# Substitutions in an antibody Fv against an XRE family transcriptional regulator

Target, an XRE family transcriptional regulator from Eubacteriales: MREKKAINIEIGERVKAAREQADITQEQLAERIDVSTQYVSDLERGVVGISVPTLKNLCVALGISSDRILFGQAQGGSMPALTDKCRVLSPSQSAMLADIIDSFIQAILSERQKQEP

Starting Fv, numbered sequentially along each chain: VH: EVQLQESGPSLVKPSQTLSLTCSVTGDSEDFGLSSWIRKFPGNKLEYMGYIGDKGRTYYHPSLKSRISITRDTSKNQYYLQLNSVTTEDTATYYCARRLQAYWGQGTSVTVSS VL: DIVLTQSPATLSVTPGDSVSLSCRASQSIGIFLHWYQQKSHESPRLLIKYASVRESGIPSRFSGSGSGTDFTLSINSVETEDFGMYFCQQNFGTPKTFGGGTKLEIK

Co-folded model of the target and the binder:
Amino acid sequence: MREKKAINIEIGERVKAAREQADITQEQLAERIDVSTQYVSDLERGVVGISVPTLKNLCVALGISSDRILFGQAQGGSMPALTDKCRVLSPSQSAMLADIIDSFIQAILSERQKQEP
Amino acid sequence: EVQLQESGPSLVKPSQTLSLTCSVTGDSEDFGLSSWIRKFPGNKLEYMGYIGDKGRTYYHPSLKSRISITRDTSKNQYYLQLNSVTTEDTATYYCARRLQAYWGQGTSVTVSS
Amino acid sequence: DIVLTQSPATLSVTPGDSVSLSCRASQSIGIFLHWYQQKSHESPRLLIKYASVRESGIPSRFSGSGSGTDFTLSINSVETEDFGMYFCQQNFGTPKTFGGGTKLEIK
Repeated sequence: MREKKAINIEIGERVKAAREQADITQEQLAERIDVSTQYVSDLERGVVGISVPTLKNLCVALGISSDRILFGQAQGGSMPALTDKCRVLSPSQSAMLADIIDSFIQAILSERQKQEP
Repeated sequence: EVQLQESGPSLVKPSQTLSLTCSVTGDSEDFGLSSWIRKFPGNKLEYMGYIGDKGRTYYHPSLKSRISITRDTSKNQYYLQLNSVTTEDTATYYCARRLQAYWGQGTSVTVSS
Repeated sequence: DIVLTQSPATLSVTPGDSVSLSCRASQSIGIFLHWYQQKSHESPRLLIKYASVRESGIPSRFSGSGSGTDFTLSINSVETEDFGMYFCQQNFGTPKTFGGGTKLEIK
């Protein structure tokens, strides 16, 4: 009887959590990343590992960073989640977002100055 | 690197069964779906179905009564069987894997009396 | 079945032109739209997956955009090797379906 590897259990639990947070079934995930539903079930239960190509497709399909799956991403504030959302942006789009963030921060700082006589 | 090659007859008579083989070389432990896709005259593509790593199949509803996809993992092959063919089944048949990043070269099949 | 409608059916351009090919889905499919190129007597080649992710080895002049129902494949400065058929394909729902294709041809 073959023992489950600890890393496969950890990755599987994170895949399951990410899929459930995306509110999709194992069947839907399987179709969207081009694997069988049985494979998704086995992956989530830690019975099998994940290949790099499958991991890449899974992260794109769920809109998450591979760090969240591989390392469990520390439960920080919202900044790591924001960074993950930005991963789909092109370099020019990231520059535009940085300008938007700058403008928002300037507005916040200006509001604080009005409240600090 | 994964490579795929279709093989089988290029001519089949109406009402007969079309049988094709996809031979896969390279990494055989891929858990991706093994698919059959065909291109009709006029450049229309149809996704016919797949077989998964544990043998579970999916077939396009329009083909479900006539199609069978099977595999032999010891030979790294999977198969298409299409029963009761008509001239409307004339097409180029492809096998494909991994979100169709890997395609065979295609095999042209003509159904004619 | 989710119908994918590609337009235009044929696009005639001169090498060096930049072009956009459209794919429209009959219902929202999120980002689950993929683009293929097929040249004469060749197998289809995956260009873009998940609407905007370029497949490894695909030149940077190819880019994809869109989500939901409206998707675009853009080719910046078309090269002579780019002429051929382009298909979109969805795997959001079953059955998986292809668009009718756009033929990119020399003017």

All structures and binding outcomes here come from prediction, and none has been measured.

## Light F32A

Predicted binding to the target after light F32A is greatly reduced from the baseline, which is the best design so far and at this point the starting Fv. Light Phe32, in CDR-L1, lies against target Arg32 and Ala61. With alanine there, the complex cannot be modelled reliably. The likely reason is that a methyl group cannot replace the broad surface an aromatic ring offers to those helical residues.

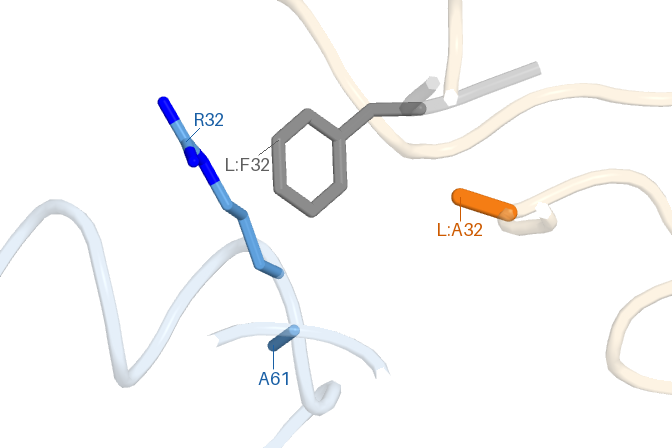
Light F32A near target Arg32 and Ala61, with the old side chain in gray, the new one in orange and target residues in blue. Here and below, any dashes link polar atoms that lie close in one sampled model; the text follows the consensus of the predictions, so the two can differ.

## Light G93R

The variant bearing light G93R is predicted to perform like the baseline. Light Gly93, in CDR-L3, only grazes target Glu31. Although an arginine could in principle pair with that glutamate, it makes no consistent contact with the target, so the glycine stays.

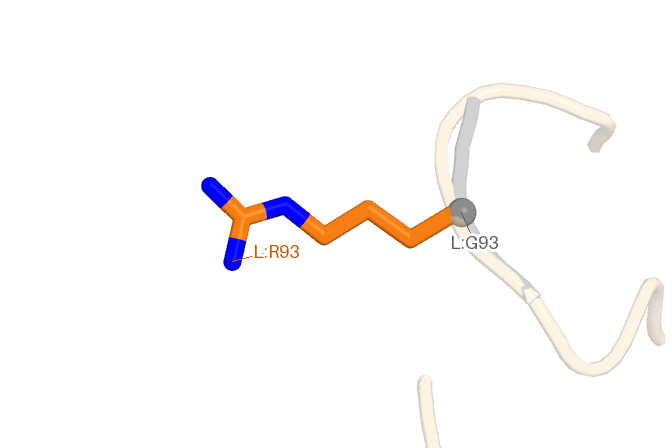
Light G93R, with no target residue close enough to be drawn.

## Light N91R

In this binder, light N91R reduces predicted binding. Light Asn91, in CDR-L3, hydrogen bonds to the backbone of target Glu31 and Arg32. Arginine gives up those bonds and forms a salt bridge with target Asp34, which light Lys96 already engages in the baseline. A short amide that fits the target backbone seems to be worth more here than another positive charge.

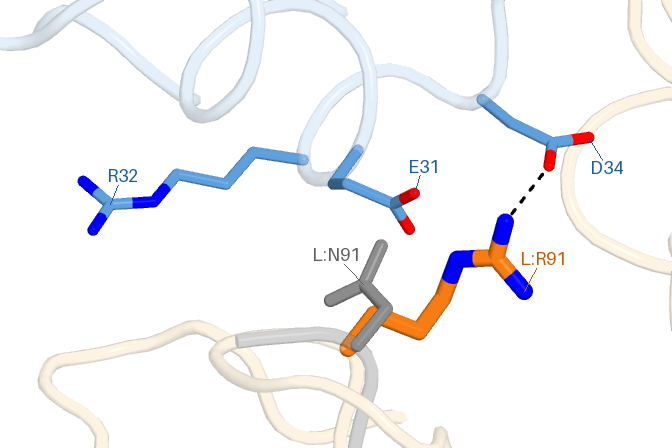
Light N91R beside target Glu31, Arg32 and Asp34.

## Light Y50K

With light Y50K, the binder is expected to end up binding worse. Light Tyr50, in CDR-L2, hydrogen bonds to the backbone of target Arg32 and rests against target Asn57 and Val60. Lysine keeps the backbone bond and adds a salt bridge to target Asp34, but loses the ring's packing.

The pose also shifts. In CDR-H2, heavy Asp53 gains a hydrogen bond to the backbone of target Thr37, heavy Lys54 gains one to target Ser41, and heavy Arg56 meets target Glu27. Meanwhile heavy Phe31 leaves target Tyr39, and heavy Leu33 stops packing against target Asp34 and Val35. The new contacts apparently do not make up for the lost ones.

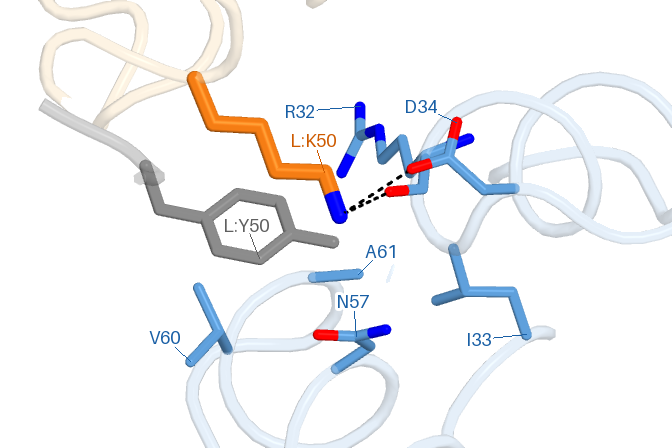
Light Y50K among target Arg32, Ile33, Asp34, Asn57, Val60 and Ala61.

## Heavy L33K

For heavy L33K, the predicted outcome is a loss of affinity. Heavy Leu33, in CDR-H1, makes a backbone-to-backbone hydrogen bond with target Asp34, and it sits against the target loop from Asp34 through Val35 to Ser36. The lysine variant yields no trustworthy placement on the target. Despite the nearby aspartate, this site probably needs nonpolar packing, since burying a charge costs its favorable contacts with water.

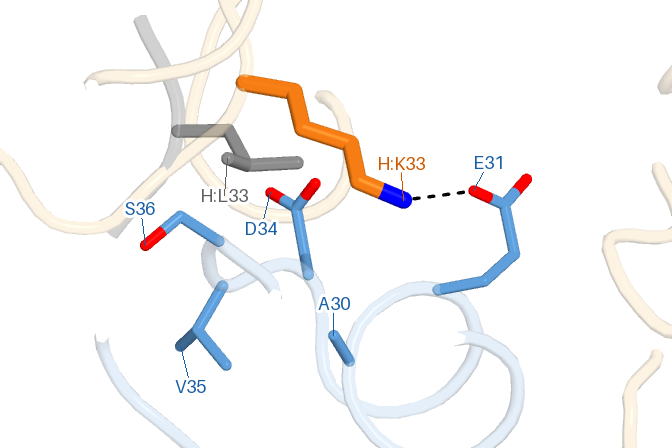
Heavy L33K near target Glu31, Asp34, Val35 and Ser36.

## Light Y50A

Modelled binding after light Y50A drops sharply. Alanine has neither the hydroxyl to reach the backbone of target Arg32 nor the ring to cover target Asn57 and Val60, and no dependable pose emerges. Lysine, which keeps the hydrogen bond, does less harm, suggesting that both parts of the tyrosine contribute.

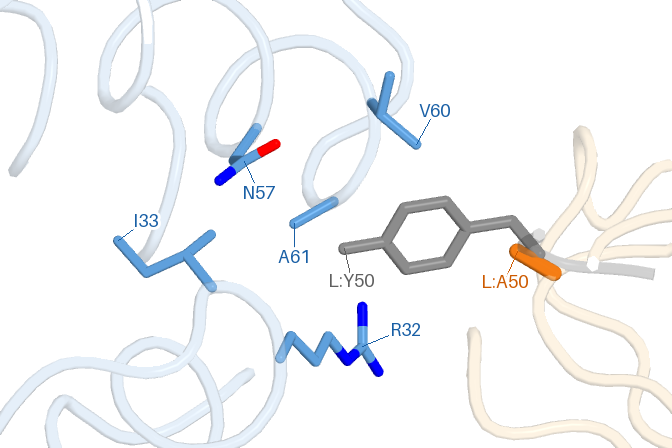
Light Y50A near target Arg32, Ile33, Asn57, Val60 and Ala61.

## Heavy L33E

The variant bearing heavy L33E falls far below the baseline in predicted binding. Where leucine lies along target Asp34, Val35 and Ser36, glutamate leaves the binding mode uncertain. Both charges fare poorly here, which points to a preference for a nonpolar side chain. Repulsion from target Asp34 may explain why the acid costs more.

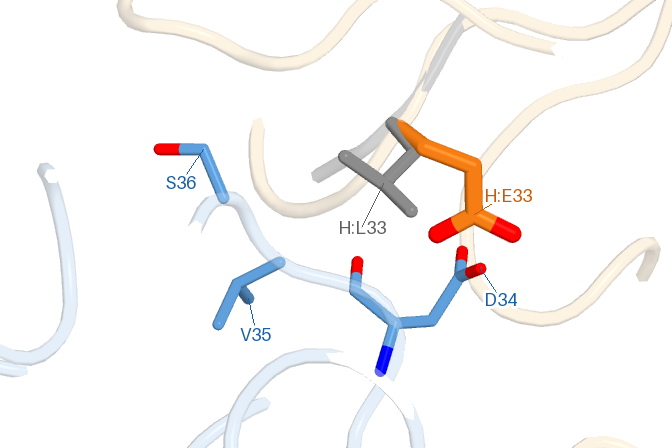
Heavy L33E, with the variant laid onto the earlier design's pose, beside target Asp34, Val35 and Ser36.

## Heavy F31H

In this binder, heavy F31H boosts predicted binding, and the variant becomes the baseline. Heavy Phe31, in CDR-H1, leans on target Tyr39, and histidine does the same. A smaller, more polar ring can keep aromatic contact while being better solvated, but the unchanged contact does not itself explain the gain.

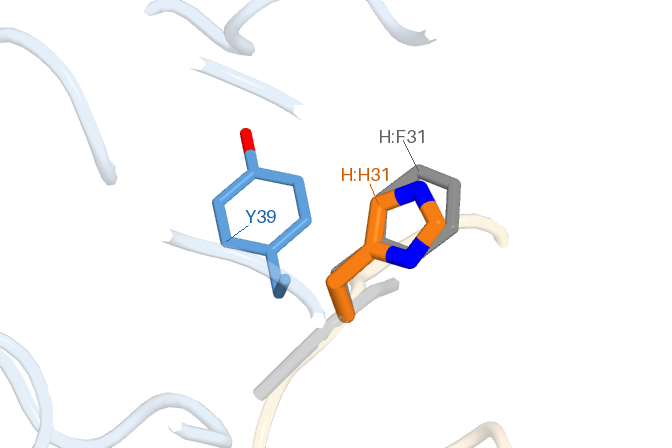
Heavy F31H next to target Tyr39.

## Heavy G32V

As for heavy G32V, the binder is predicted to bind better, so this substitution joins heavy F31H in the baseline. Heavy Gly32 just brushes target Asp34, and valine makes similarly light contact with target Asp34 and Val35. Elsewhere, heavy Tyr50 now settles against target Glu31. The benefit may be indirect: valine allows fewer backbone conformations than glycine and could steady CDR-H1 next to heavy Leu33.

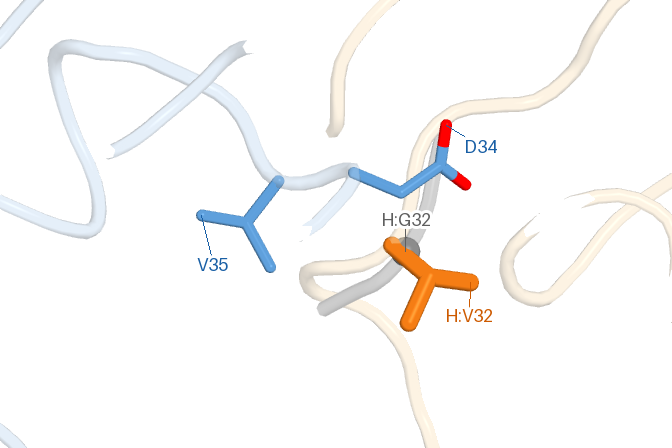
Heavy G32V beside target Asp34 and Val35.

## Heavy L99R

The predicted outcome for heavy L99R is a large loss of affinity. Heavy Leu99, in CDR-H3, sits against target Asp34 and hydrogen bonds to it through its own backbone. Arginine spreads across target Ile33, Asp34 and Asn57, but the hydrogen bond disappears and no salt bridge replaces it. Heavy Tyr50 also loses its packing against target Glu31. A bulky, unpaired charge probably disturbs the fit around the aspartate.

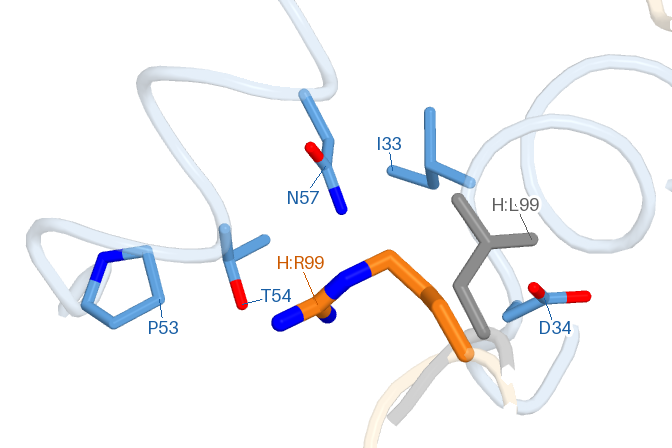
Heavy L99R among target Ile33, Asp34, Pro53, Thr54 and Asn57.

## Heavy L99K

Computed binding after heavy L99K is also much weaker. Lysine loses the hydrogen bond that leucine makes and hardly reaches target Asp34. The damage spreads: heavy Leu33 loses its backbone bond with that aspartate, and both heavy Tyr50 and light Thr94 stop packing against target Glu31. Neither basic residue forms a salt bridge, so being close to an acid seems insufficient to make a positive charge useful.

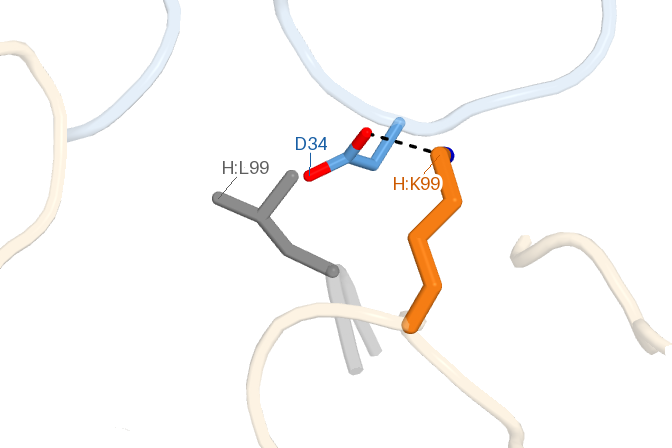
Heavy L99K near target Asp34, with the old binder laid onto the new pose.

## Light K96R

The variant bearing light K96R is predicted to outperform the baseline and replaces it, carrying both heavy-chain substitutions along. Light Lys96, in CDR-L3, forms a salt bridge with target Asp34. Arginine keeps it, adds a salt bridge to target Glu31, and hydrogen bonds to that glutamate's backbone. Nearby, the backbone of light Phe92 gains a hydrogen bond to target Arg32.

Arginine's flat guanidinium group can donate hydrogen bonds in several directions. That probably lets it span both acids from a position already suited to a positive charge.

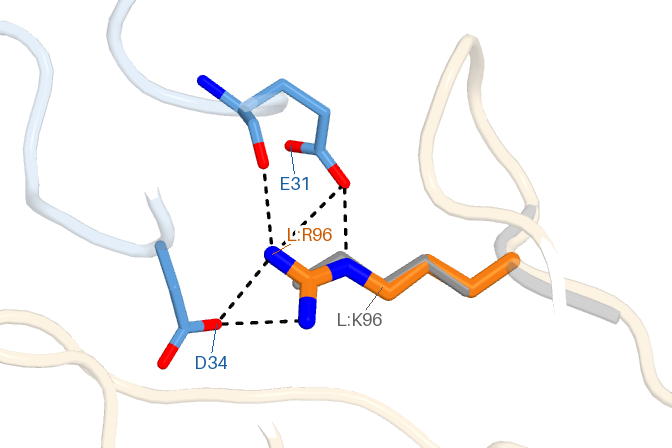
Light K96R with target Glu31 and Asp34.

## Heavy L99M

In this binder, heavy L99M leaves predicted binding about where it is, and leucine is retained. Methionine preserves the backbone hydrogen bond and the packing at target Asp34, and it also reaches target Ile33, with no evident benefit. Set beside arginine and lysine, this suggests that the position needs an uncharged, hydrophobic side chain that leaves the backbone bond intact.

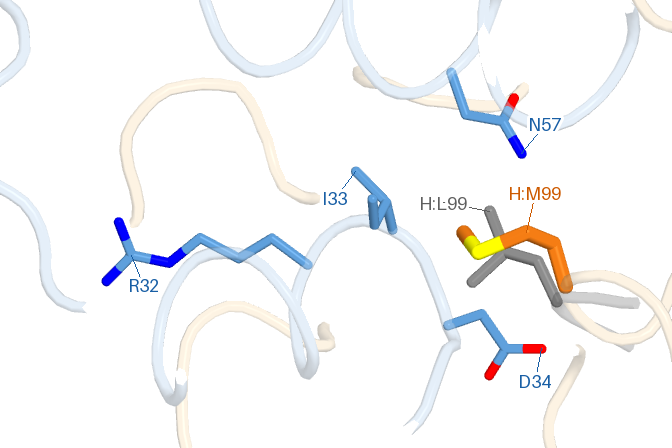
Heavy L99M among target Arg32, Ile33, Asp34 and Asn57.

## Heavy K54D

With heavy K54D, the binder is expected to bind about as well as before, so the baseline stands. Heavy Lys54, in CDR-H2, touches target Gln38, as does the aspartate. Heavy His31 picks up a backbone-to-backbone hydrogen bond with target Ser36 without moving the outcome. Tolerance of a full charge reversal implies that charge matters little at this spot.

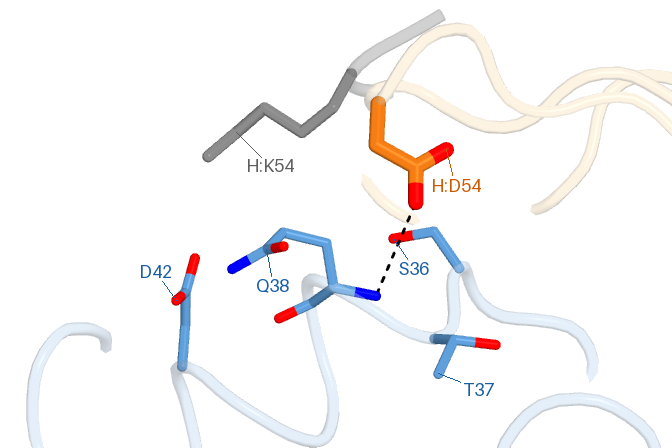
Heavy K54D near target Ser36, Thr37, Gln38 and Asp42.

## Heavy G52A

For heavy G52A, the prediction is a loss of affinity. Glycine and alanine at this CDR-H2 position both skim target Ser36, and the main differences lie elsewhere. Heavy Leu33 stops packing against that serine, and heavy Tyr50 loses both its packing and the hydrogen bond it makes to target Glu31 in the baseline. Heavy His31 again gains a backbone bond with target Ser36, which does not compensate. The added methyl may crowd its neighbors or alter the loop's shape.

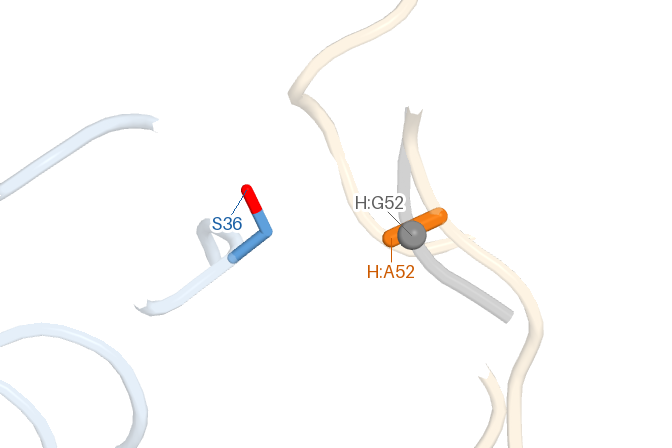
Heavy G52A next to target Ser36.

## Light N91A

Predicted binding after light N91A is reduced. In the baseline, light Asn91 hydrogen bonds to the backbone of target Glu31 and Arg32 and also nestles against the latter. Alanine makes only faint contact with either. Both the smaller and the larger replacement lose these bonds and fare worse, which supports the amide as the useful feature.

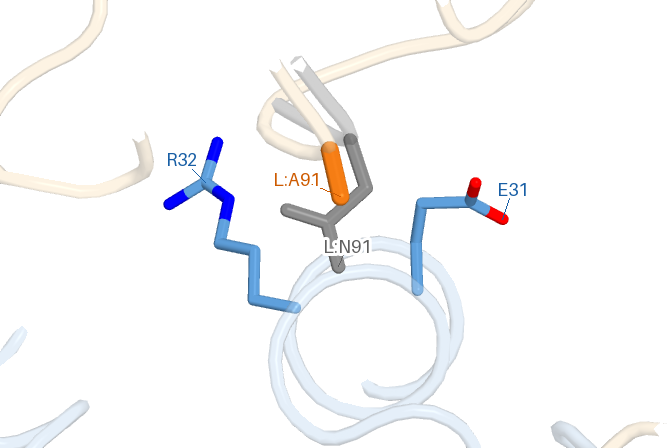
Light N91A beside target Glu31 and Arg32.

## Light T94P

The variant bearing light T94P is computed to perform like the baseline and is not carried forward. Threonine and proline at this CDR-L3 position both rest against target Glu31. The contact seems to need only a compact side chain, with little role for the threonine hydroxyl.

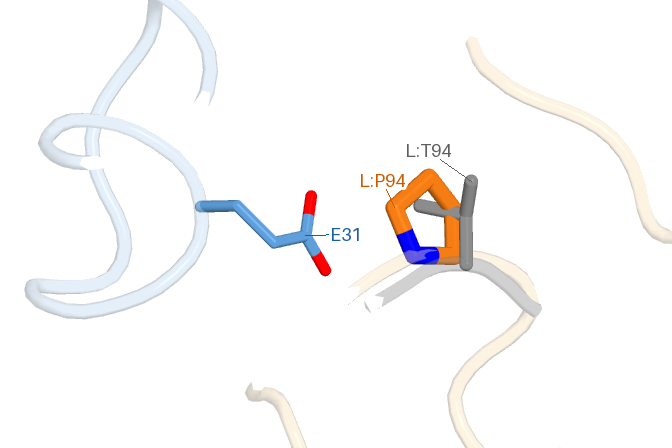
Light T94P next to target Glu31.

## Light V53I

In this binder, light V53I makes no real difference to predicted binding, and valine stays. Light Val53, in CDR-L2, makes a hydrophobic contact with target Val60, which isoleucine maintains. The extra carbon finds no new partner, so either branched side chain appears adequate.

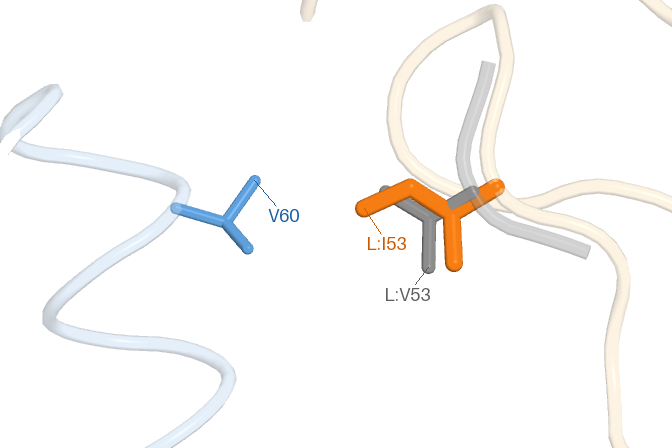
Light V53I next to target Val60.

## The resulting design

The best design overall carries heavy F31H, heavy G32V and light K96R. It is predicted to bind far better than the starting Fv, and its interface is modelled with confidence.

Final sequence: VH: EVQLQESGPSLVKPSQTLSLTCSVTGDSEDHVLSSWIRKFPGNKLEYMGYIGDKGRTYYHPSLKSRISITRDTSKNQYYLQLNSVTTEDTATYYCARRLQAYWGQGTSVTVSS VL: DIVLTQSPATLSVTPGDSVSLSCRASQSIGIFLHWYQQKSHESPRLLIKYASVRESGIPSRFSGSGSGTDFTLSINSVETEDFGMYFCQQNFGTPRTFGGGTKLEIK

In this complex, heavy His31 contacts target Val35, Tyr39 and Thr54 and hydrogen bonds to the threonine. Phenylalanine could not make such a side-chain bond, although it is not seen when histidine is first introduced. Heavy Glu29 also hydrogen bonds to target Ser51, and light Ile31 touches target Val60.

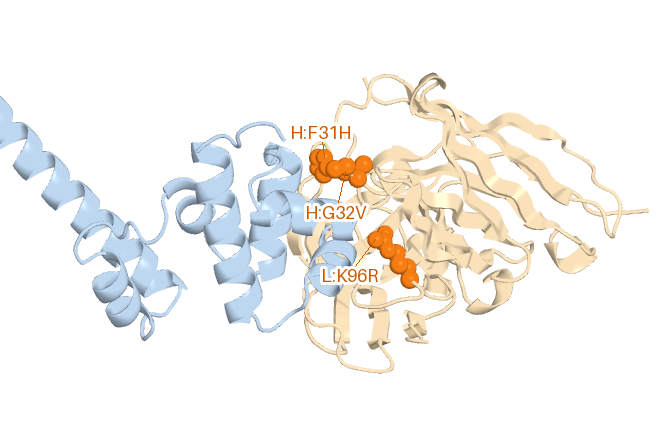
The whole final complex, with the target in pale blue, the binder in pale orange and the side chains that differ from the start as orange spheres.

## What this target wants from a binder

The predictions favor a close fit around target Glu31 through Ser36, centered on Asp34. That means leucine at heavy 33 and leucine or methionine at heavy 99, each hydrogen bonding to the aspartate through its backbone. It also means arginine at light 96 to span target Glu31 and Asp34, and asparagine at light 91 to bond with the target backbone.

On the helical surface formed by target Arg32, Asn57, Val60 and Ala61, the models favor aromatic rings: phenylalanine at light 32 and tyrosine at light 50. They also prefer histidine at heavy 31, valine at heavy 32 and glycine at heavy 52. Heavy 54 and light 53, 93 and 94 tolerate the substitutions tried, without predicted gain.

The predictions argue against trimming those light-chain rings, putting a charge at heavy 33, or putting a positive charge at heavy 99. They also disfavor trading the native contacts of light Tyr50 or Asn91 for another salt bridge to target Asp34. Among the variants tried, the only basic substitution that improves predicted binding refines a salt bridge that is already there.